# Editing a nanobody against archease

The target was archease from Thermoprotei, possibly a single domain of the protein.

Target sequence: MSDIEDSLNKIKELEHTADVLYEITADDLLELFELAAISMFNTMTDIKKVVPRDCKEISAEGFDLENLLYRWLENLLIDHDLTGYVYSKIMQLNMTIFREDRSEKMILRGVVCGEKFDRERHEARLVVKAVTYSQMFIHRTSDGRWRTYIVYDI

Starting nanobody, numbered sequentially along the chain: DVQLVESGGGSVQAGGSLRLSCAASGRTSDIYALAWFRQAPGKEREFVVAILWDTGATSYADSVKGRFTISVDNAKDTVYLQMNSLKPEDTAVYYCAAKTFPGFSGSEYQYWGLGTQVTVSS

The predicted pose of the binder on its target:
């Protein structure tokens, strides 16, 4: 009894979140997807120091806007984990919506440009472990812009 | 430690196919991702394709999308690279590589095979 109590008195649970939360507001829907990608890579490093020297096409498929955004970010994170690249420029975004019977299929294509992470030139900030659906809610603001919240597990 | 042994390289005419294998041994439960890299003479080593060990998610270099397919047989701890519609510019030594953790420290693969030669003639 006293041994367990003495041990527990030396253990303090602290409030901690193992994630980061962003609010993103964009002038149009494709810009929202662009800014979301920027938020993820800027979590990892200072993207102002990432030279957009090498480019790659990335695509995602989803059944609604939140699923498409999730898949877009997940595909970028997977590419980063597999290649070691960080991206500072997103361009040529195109979204195509296919409607067939009672279902929708959305495809996003874009070109991302960056370089391989280099510890001598780039700041190592945080490891993004996963993209989450937590608080993701793509909506129009009262002034006609697009907004969502994004939570990354770190 | 993880050890990687490539096989399946050889010579083929343009338009042909080859299948490479990478057998992993040792602490294979520690593997996070496996990748194929290639190096042509006088050029830097370049990324070809990688796969996440647990989920099977992949990332391909644009130059090989639609022609190459990576797969894993977890029961045999073996990764395969099916190479179709081969071109002379695919001629290189192909290396299998593995990494055990994600993120910034995972920008470099830690374990490497000795490579297997692929030659594609016109």

Every structure and binding outcome here is a computed prediction, with no laboratory measurement behind it.

## Design 1: Y109L

With Y109L in place in CDR3, the binder was predicted to underperform the starting nanobody, which served as the first working design. The edit replaced an aromatic ring and its hydroxyl with a shorter, purely hydrophobic side chain. Neither sequence settled into a reliable position on the target, so no contact could be blamed. Tyr109 stayed.

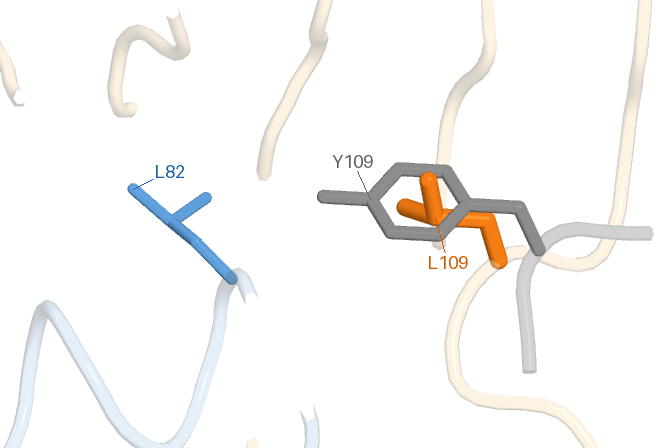
Y109L is shown with target Leu82, with the old side chain gray, the new one orange and target residues blue, as in all the close-ups. These views use one predicted model apiece and draw its polar contacts as dashes; some don't hold up in repeat predictions, and the text doesn't count them.

## Design 2: Y109A

Taken alone, Y109A was expected to make the binder hold the target less tightly than the working design. Alanine cut the same CDR3 side chain down to a methyl group. The binding geometry was again uncertain before and after, though the two results together hinted that tyrosine supplied something these aliphatic residues lacked. The edit was dropped.

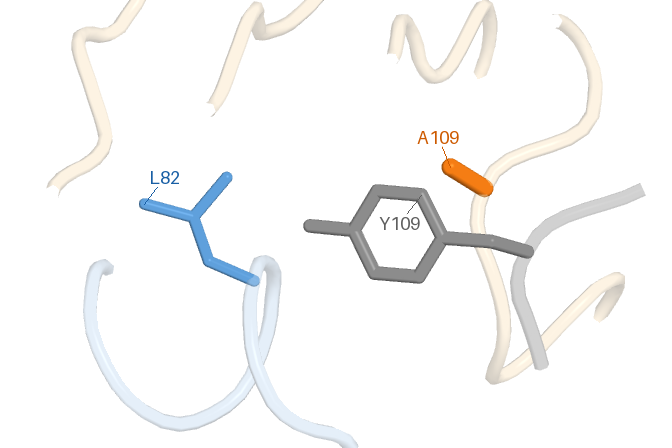
Y109A is shown with target Leu82.

## Design 3: A50N

If A50N was made in CDR2, the prediction was that the binder would bind worse. Asparagine brought extra bulk and a polar amide, which is costly to bury without hydrogen-bond partners. With no dependable model of either complex, that explanation remained a guess. Ala50 was retained.

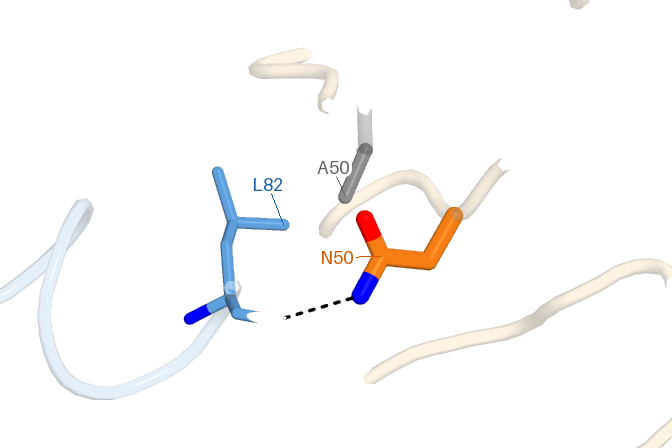
A50N is shown with target Leu82.

## Design 4: F104Y

The binder bearing F104Y in CDR3 was predicted to perform about like the working design. The edit preserved the aromatic ring and added only a hydroxyl, with no evident benefit or penalty. Neither version docked convincingly, so the ring's surroundings could not be judged. Phe104 was left in place.

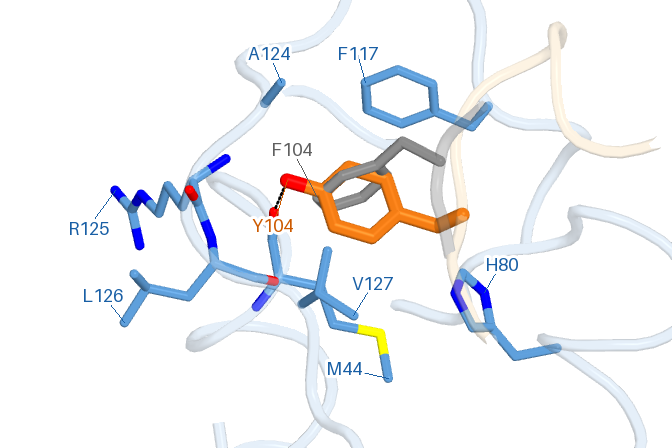
F104Y is shown with target residues including Met44, His80, Phe117 and Val127.

## Design 5: S105L

I read S105L, in CDR3, as a predicted gain for binding. With serine there the nanobody had no well-defined placement, whereas with leucine it took up a credible one, in which Leu105 rested against target Ala124 and Val127. These nonpolar loop residues offer little to a serine hydroxyl, and a larger hydrophobic side chain probably anchored CDR3 by shielding them from water. The S105L variant became the working design.

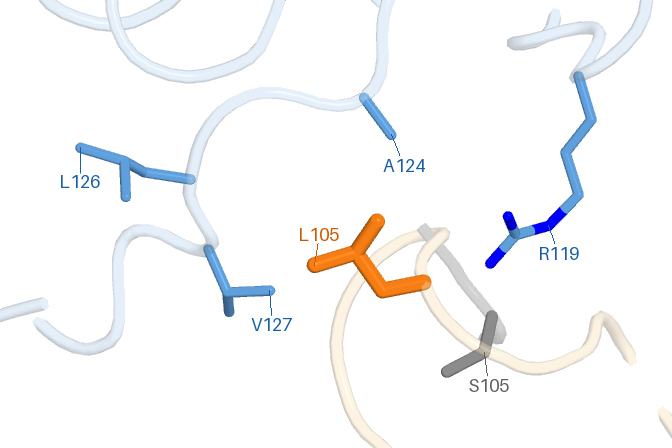
S105L is shown with target Arg119, Ala124, Leu126 and Val127.

## Design 6: G106S

Judged against the working design, the CDR3 variant G106S had a looser predicted hold on the target. Binder Gly106 had only grazed target Arg119, yet with serine the complex lost its defined arrangement. So faint a contact hardly explained the result. Glycine can adopt backbone angles that other residues resist, and the loop may have needed that freedom next to Leu105. Gly106 was kept.

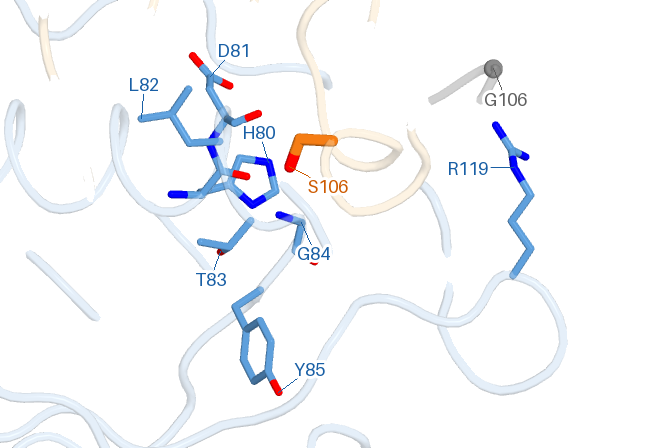
G106S is laid onto the earlier design's pose, with target residues including Asp81, Leu82, Thr83 and Arg119.

## Design 7: Y32K

With Y32K in place in CDR1, the binder was predicted to underperform the working design by a wide margin. Binder Tyr32 had both lain against target Asp81 and hydrogen-bonded to it, while the lysine variant could not be placed reliably. A positive charge might seem a natural partner for aspartate, but a flexible lysine apparently could not replace a rigid ring that presented a hydroxyl in a fixed position. Tyr32 stayed.

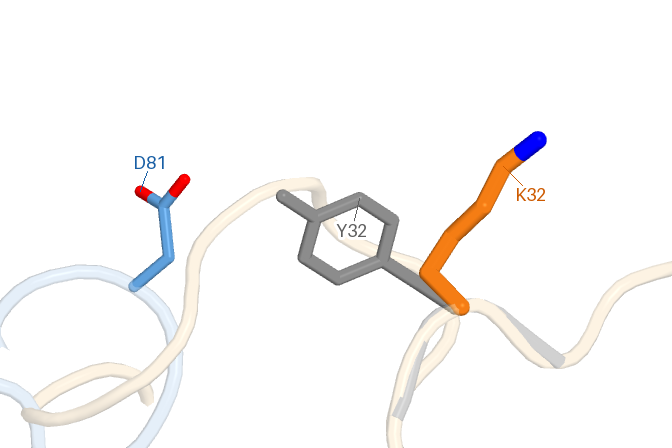
Y32K is laid onto the earlier design's pose, with target Asp81.

## Design 8: S59D

Taken alone, the CDR2 edit S59D was expected to leave the binder far less tightly bound than the working design. Binder Ser59 had hydrogen-bonded to target Lys56 and Asp79 while sitting against Leu82. With aspartate, no trustworthy complex emerged. A small neutral hydroxyl can donate and accept hydrogen bonds, which suits a spot between opposite charges. A carboxylate might attract Lys56, but it would probably repel Asp79 and be poorly solvated beside Leu82. The edit was discarded.

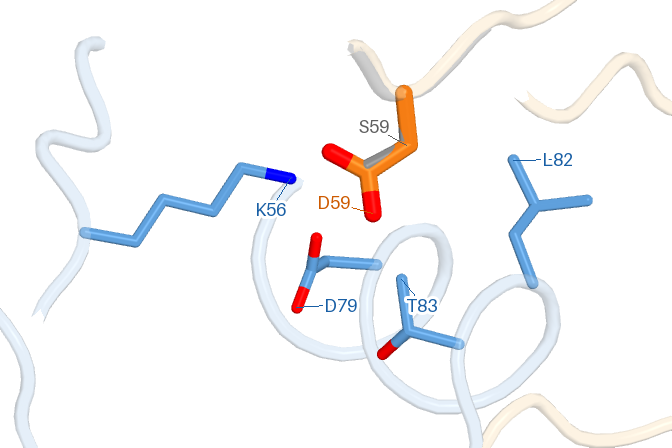
S59D is laid onto the earlier design's pose, with target Lys56, Asp79, Leu82 and Thr83.

## Design 9: Y109M

If Y109M was made in CDR3, the binder was predicted to bind far worse. In the working design, Tyr109 formed a hydrogen bond to the backbone of target Leu82; with methionine, the binder's position became uncertain. Methionine is long, but it has no ring and its side chain cannot donate a hydrogen bond. Leucine and alanine share those limitations, which suggested a common reason for all three losses. Tyr109 was retained.

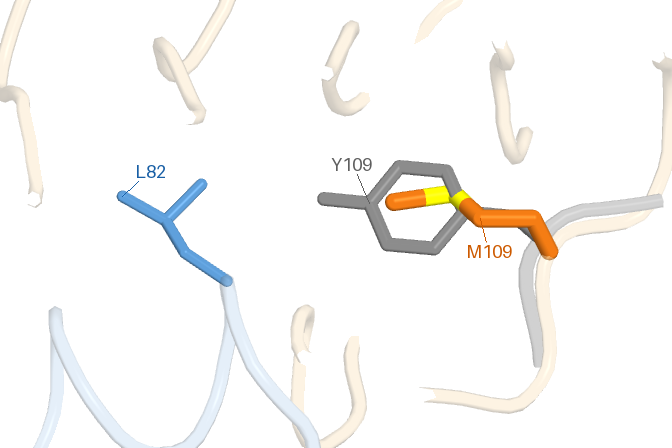
Y109M is laid onto the earlier design's pose, with target Leu82.

## Design 10: L52F

The binder bearing L52F in CDR2 underperformed the working design in the prediction. Binder Leu52 had nestled against Ile78 and Leu82, a hydrophobic patch on a target helix, and the phenylalanine variant had no convincing fit. Since both side chains are nonpolar, shape was the likelier problem: a broad, flat ring may not have fitted where a branched aliphatic group did. The edit was not carried forward.

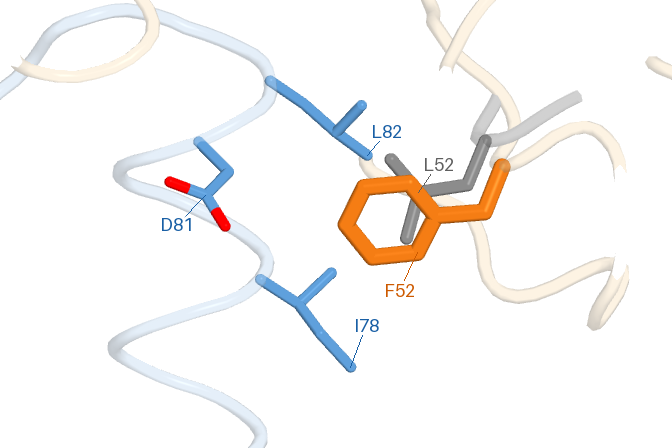
L52F is shown with target Ile78, Asp81 and Leu82.

## Design 11: G103P

As I saw it, G103P in CDR3 was a large predicted gain for binding. The backbone of binder Gly103 had hydrogen-bonded to target Asp81, whereas Pro103 made no consistent contact with the target.

The interface shifted around it. Binder Leu105 gained packing against target Met44 and Phe117, and the binder's framework residue Asp62 came to rest on target Lys56. Meanwhile, binder Phe104 left target Met44 and His80, and binder Leu52 left target Ile78. Proline restricts the backbone, so it may have held CDR3 in a shape that seated Leu105 more fully, outweighing the lost contacts. The working design now carried S105L and G103P.

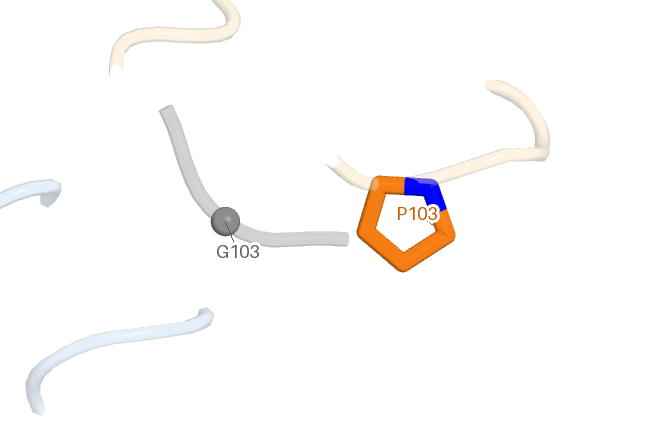
G103P is shown with the old binder laid onto the new pose and no target residue close enough to be drawn.

## Design 12: L52I

Judged against the working design, the CDR2 variant L52I had a firmer predicted hold. Leucine and isoleucine both leaned on target Leu82, so the contacts did not account for the difference. Isoleucine has the same size but branches closer to the backbone, and it may have fitted more snugly or steadied the local chain without the bulk of phenylalanine. L52I joined S105L and G103P in the working design.

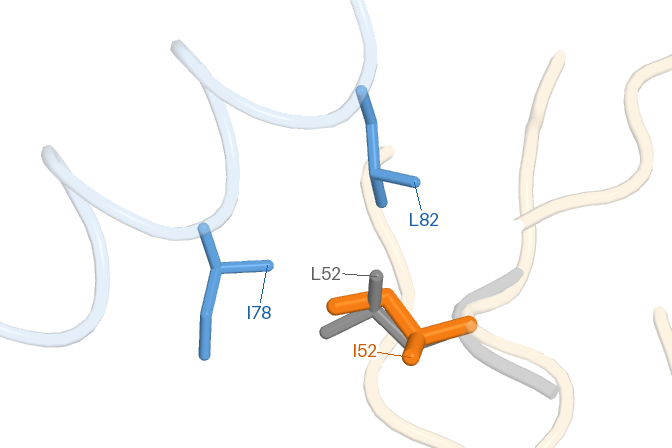
L52I is shown with target Ile78 and Leu82.

## Design 13: G106S

With G106S in place, this time in the CDR3 containing Pro103, the binder was predicted to fall far short of the working design. Binder Gly106 had just brushed target Phe117, and serine made no lasting contact. Binder Phe104 picked up target Val127, but Leu105 lost target Met44, and the salt bridge from binder Glu108 to target Lys116 disappeared.

These changes on both sides of the edit suggested that serine had distorted the loop. It was unfavorable in both backgrounds, consistent with a structural role for glycine. Gly106 stayed.

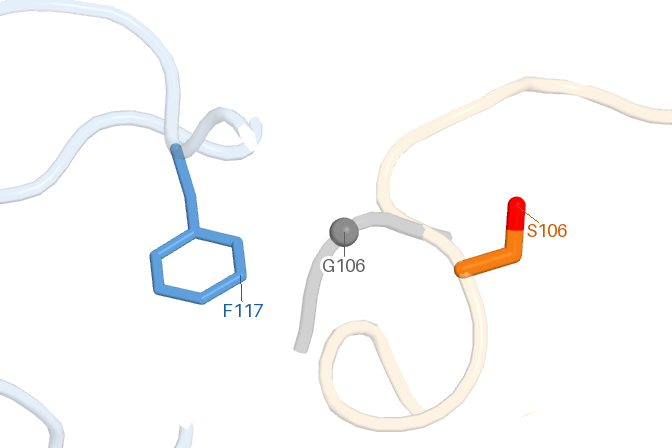
G106S is shown with target Phe117.

## Design 14: P102G

Taken alone, the CDR3 edit P102G was expected to give far weaker binding than the working design. Binder Pro102 had no persistent contact with the target, yet the glycine variant lacked a reliable docking position, so direct contacts offered no explanation. Exchanging the most constrained residue for the most flexible probably loosened the loop that presented Leu105. Pro102 was kept.

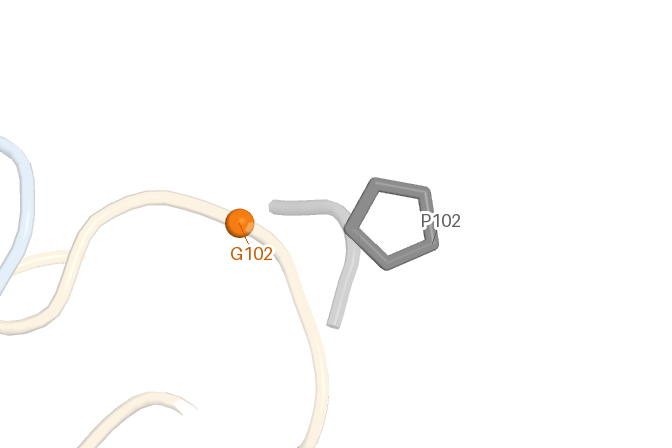
P102G is laid onto the earlier design's pose, with no target residue close enough to be drawn.

## Design 15: S59R

If S59R was made in CDR2, the binder was predicted to bind far worse. Binder Ser59 still bridged target Lys56 and Asp79 by hydrogen bonds and touched Leu82, while arginine left the complex poorly defined. Arginine could in principle pair with Asp79, but it was probably too large and would have brought positive charge near Lys56. With both charges now disfavored, the site appeared to suit a small, neutral, polar residue. Ser59 was retained.

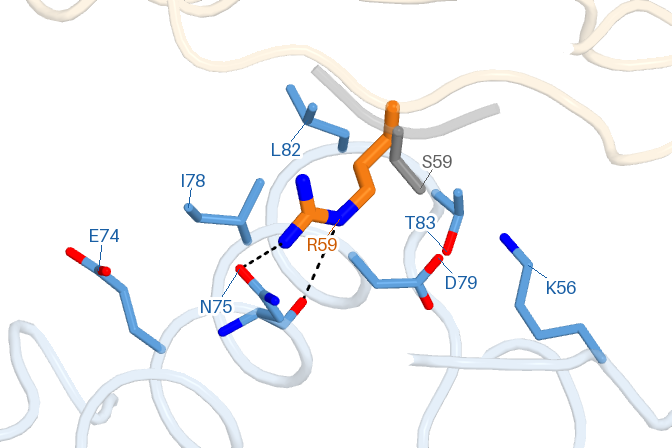
S59R is laid onto the earlier design's pose, with target residues including Lys56, Ile78, Asp79 and Leu82.

## Design 16: Y109H

The binder bearing Y109H in CDR3 was predicted to underperform the working design by a large margin. Binder Tyr109 had kept its hydrogen bond to the backbone of target Leu82, and the histidine variant found no dependable placement. Histidine is aromatic and can donate a hydrogen bond, but it is shorter. Alongside leucine, alanine and methionine, this suggested that the position needed both the reach and the hydroxyl of tyrosine. The edit was dropped.

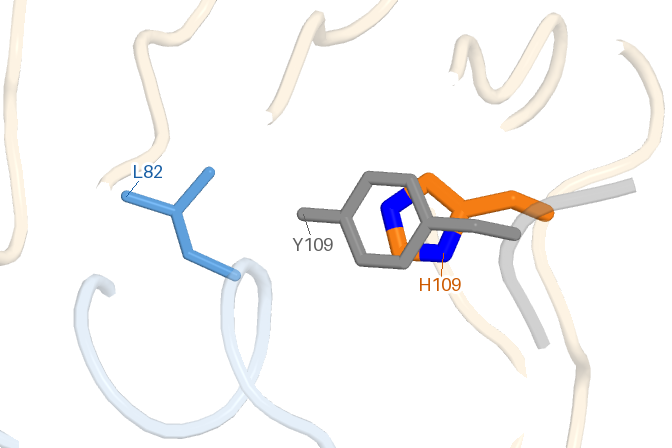
Y109H is laid onto the earlier design's pose, with target Leu82.

## The final design

The best design overall was design 12, carrying L52I, G103P and S105L. It was predicted to bind far better than the starting nanobody, although its modelled interface was only moderately certain.

Final sequence: DVQLVESGGGSVQAGGSLRLSCAASGRTSDIYALAWFRQAPGKEREFVVAIIWDTGATSYADSVKGRFTISVDNAKDTVYLQMNSLKPEDTAVYYCAAKTFPPFLGSEYQYWGLGTQVTVSS

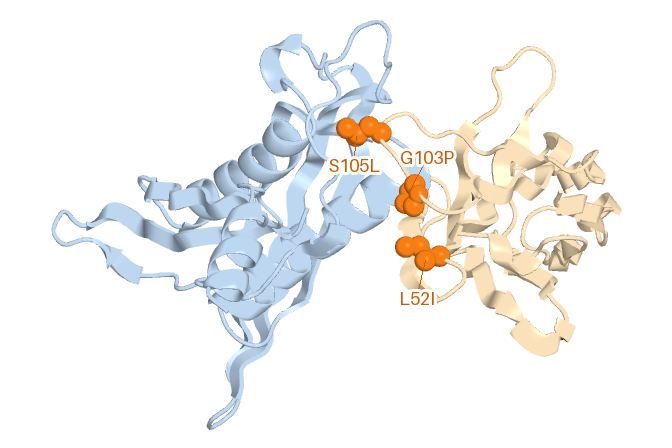
The whole final complex is shown with the target pale blue, the binder pale orange and the side chains that differ from the start as orange spheres.

## What this target wants from a binder

The predictions favored a close fit around the target helix running from Ile78 to Thr83. Binder Ala50, Ile52 and Ser59 surrounded target Leu82, with Ala57 against target Ile78 and Phe47 against target Thr83. Compact nonpolar side chains suited binder positions 50 and 52, with isoleucine the best tried at 52.

The favored polar partners were neutral and well positioned: binder Tyr32 for target Asp81, Tyr109 for the backbone of target Leu82, and Ser59 between target Lys56 and Asp79. Other modelled contacts were never tested by edits. Binder Lys99 hydrogen-bonded to the backbone of target Asp81, Glu108 paired with target Lys116, and the framework residues Tyr60, Asp62 and Lys65 engaged the target strand at Lys56 and Glu57.

The predictions also favored a hydrophobic anchor, leucine at binder position 105, against target Met44, Phe117 and Ala124. Prolines at 102 and 103 and glycine at 106 seemed to shape the loop that held it, despite making little contact themselves.

On the binder, the predictions argued against either charge at 59, lysine at 32, asparagine at 50, phenylalanine at 52, glycine at 102, serine at 106 and every tested replacement for Tyr109.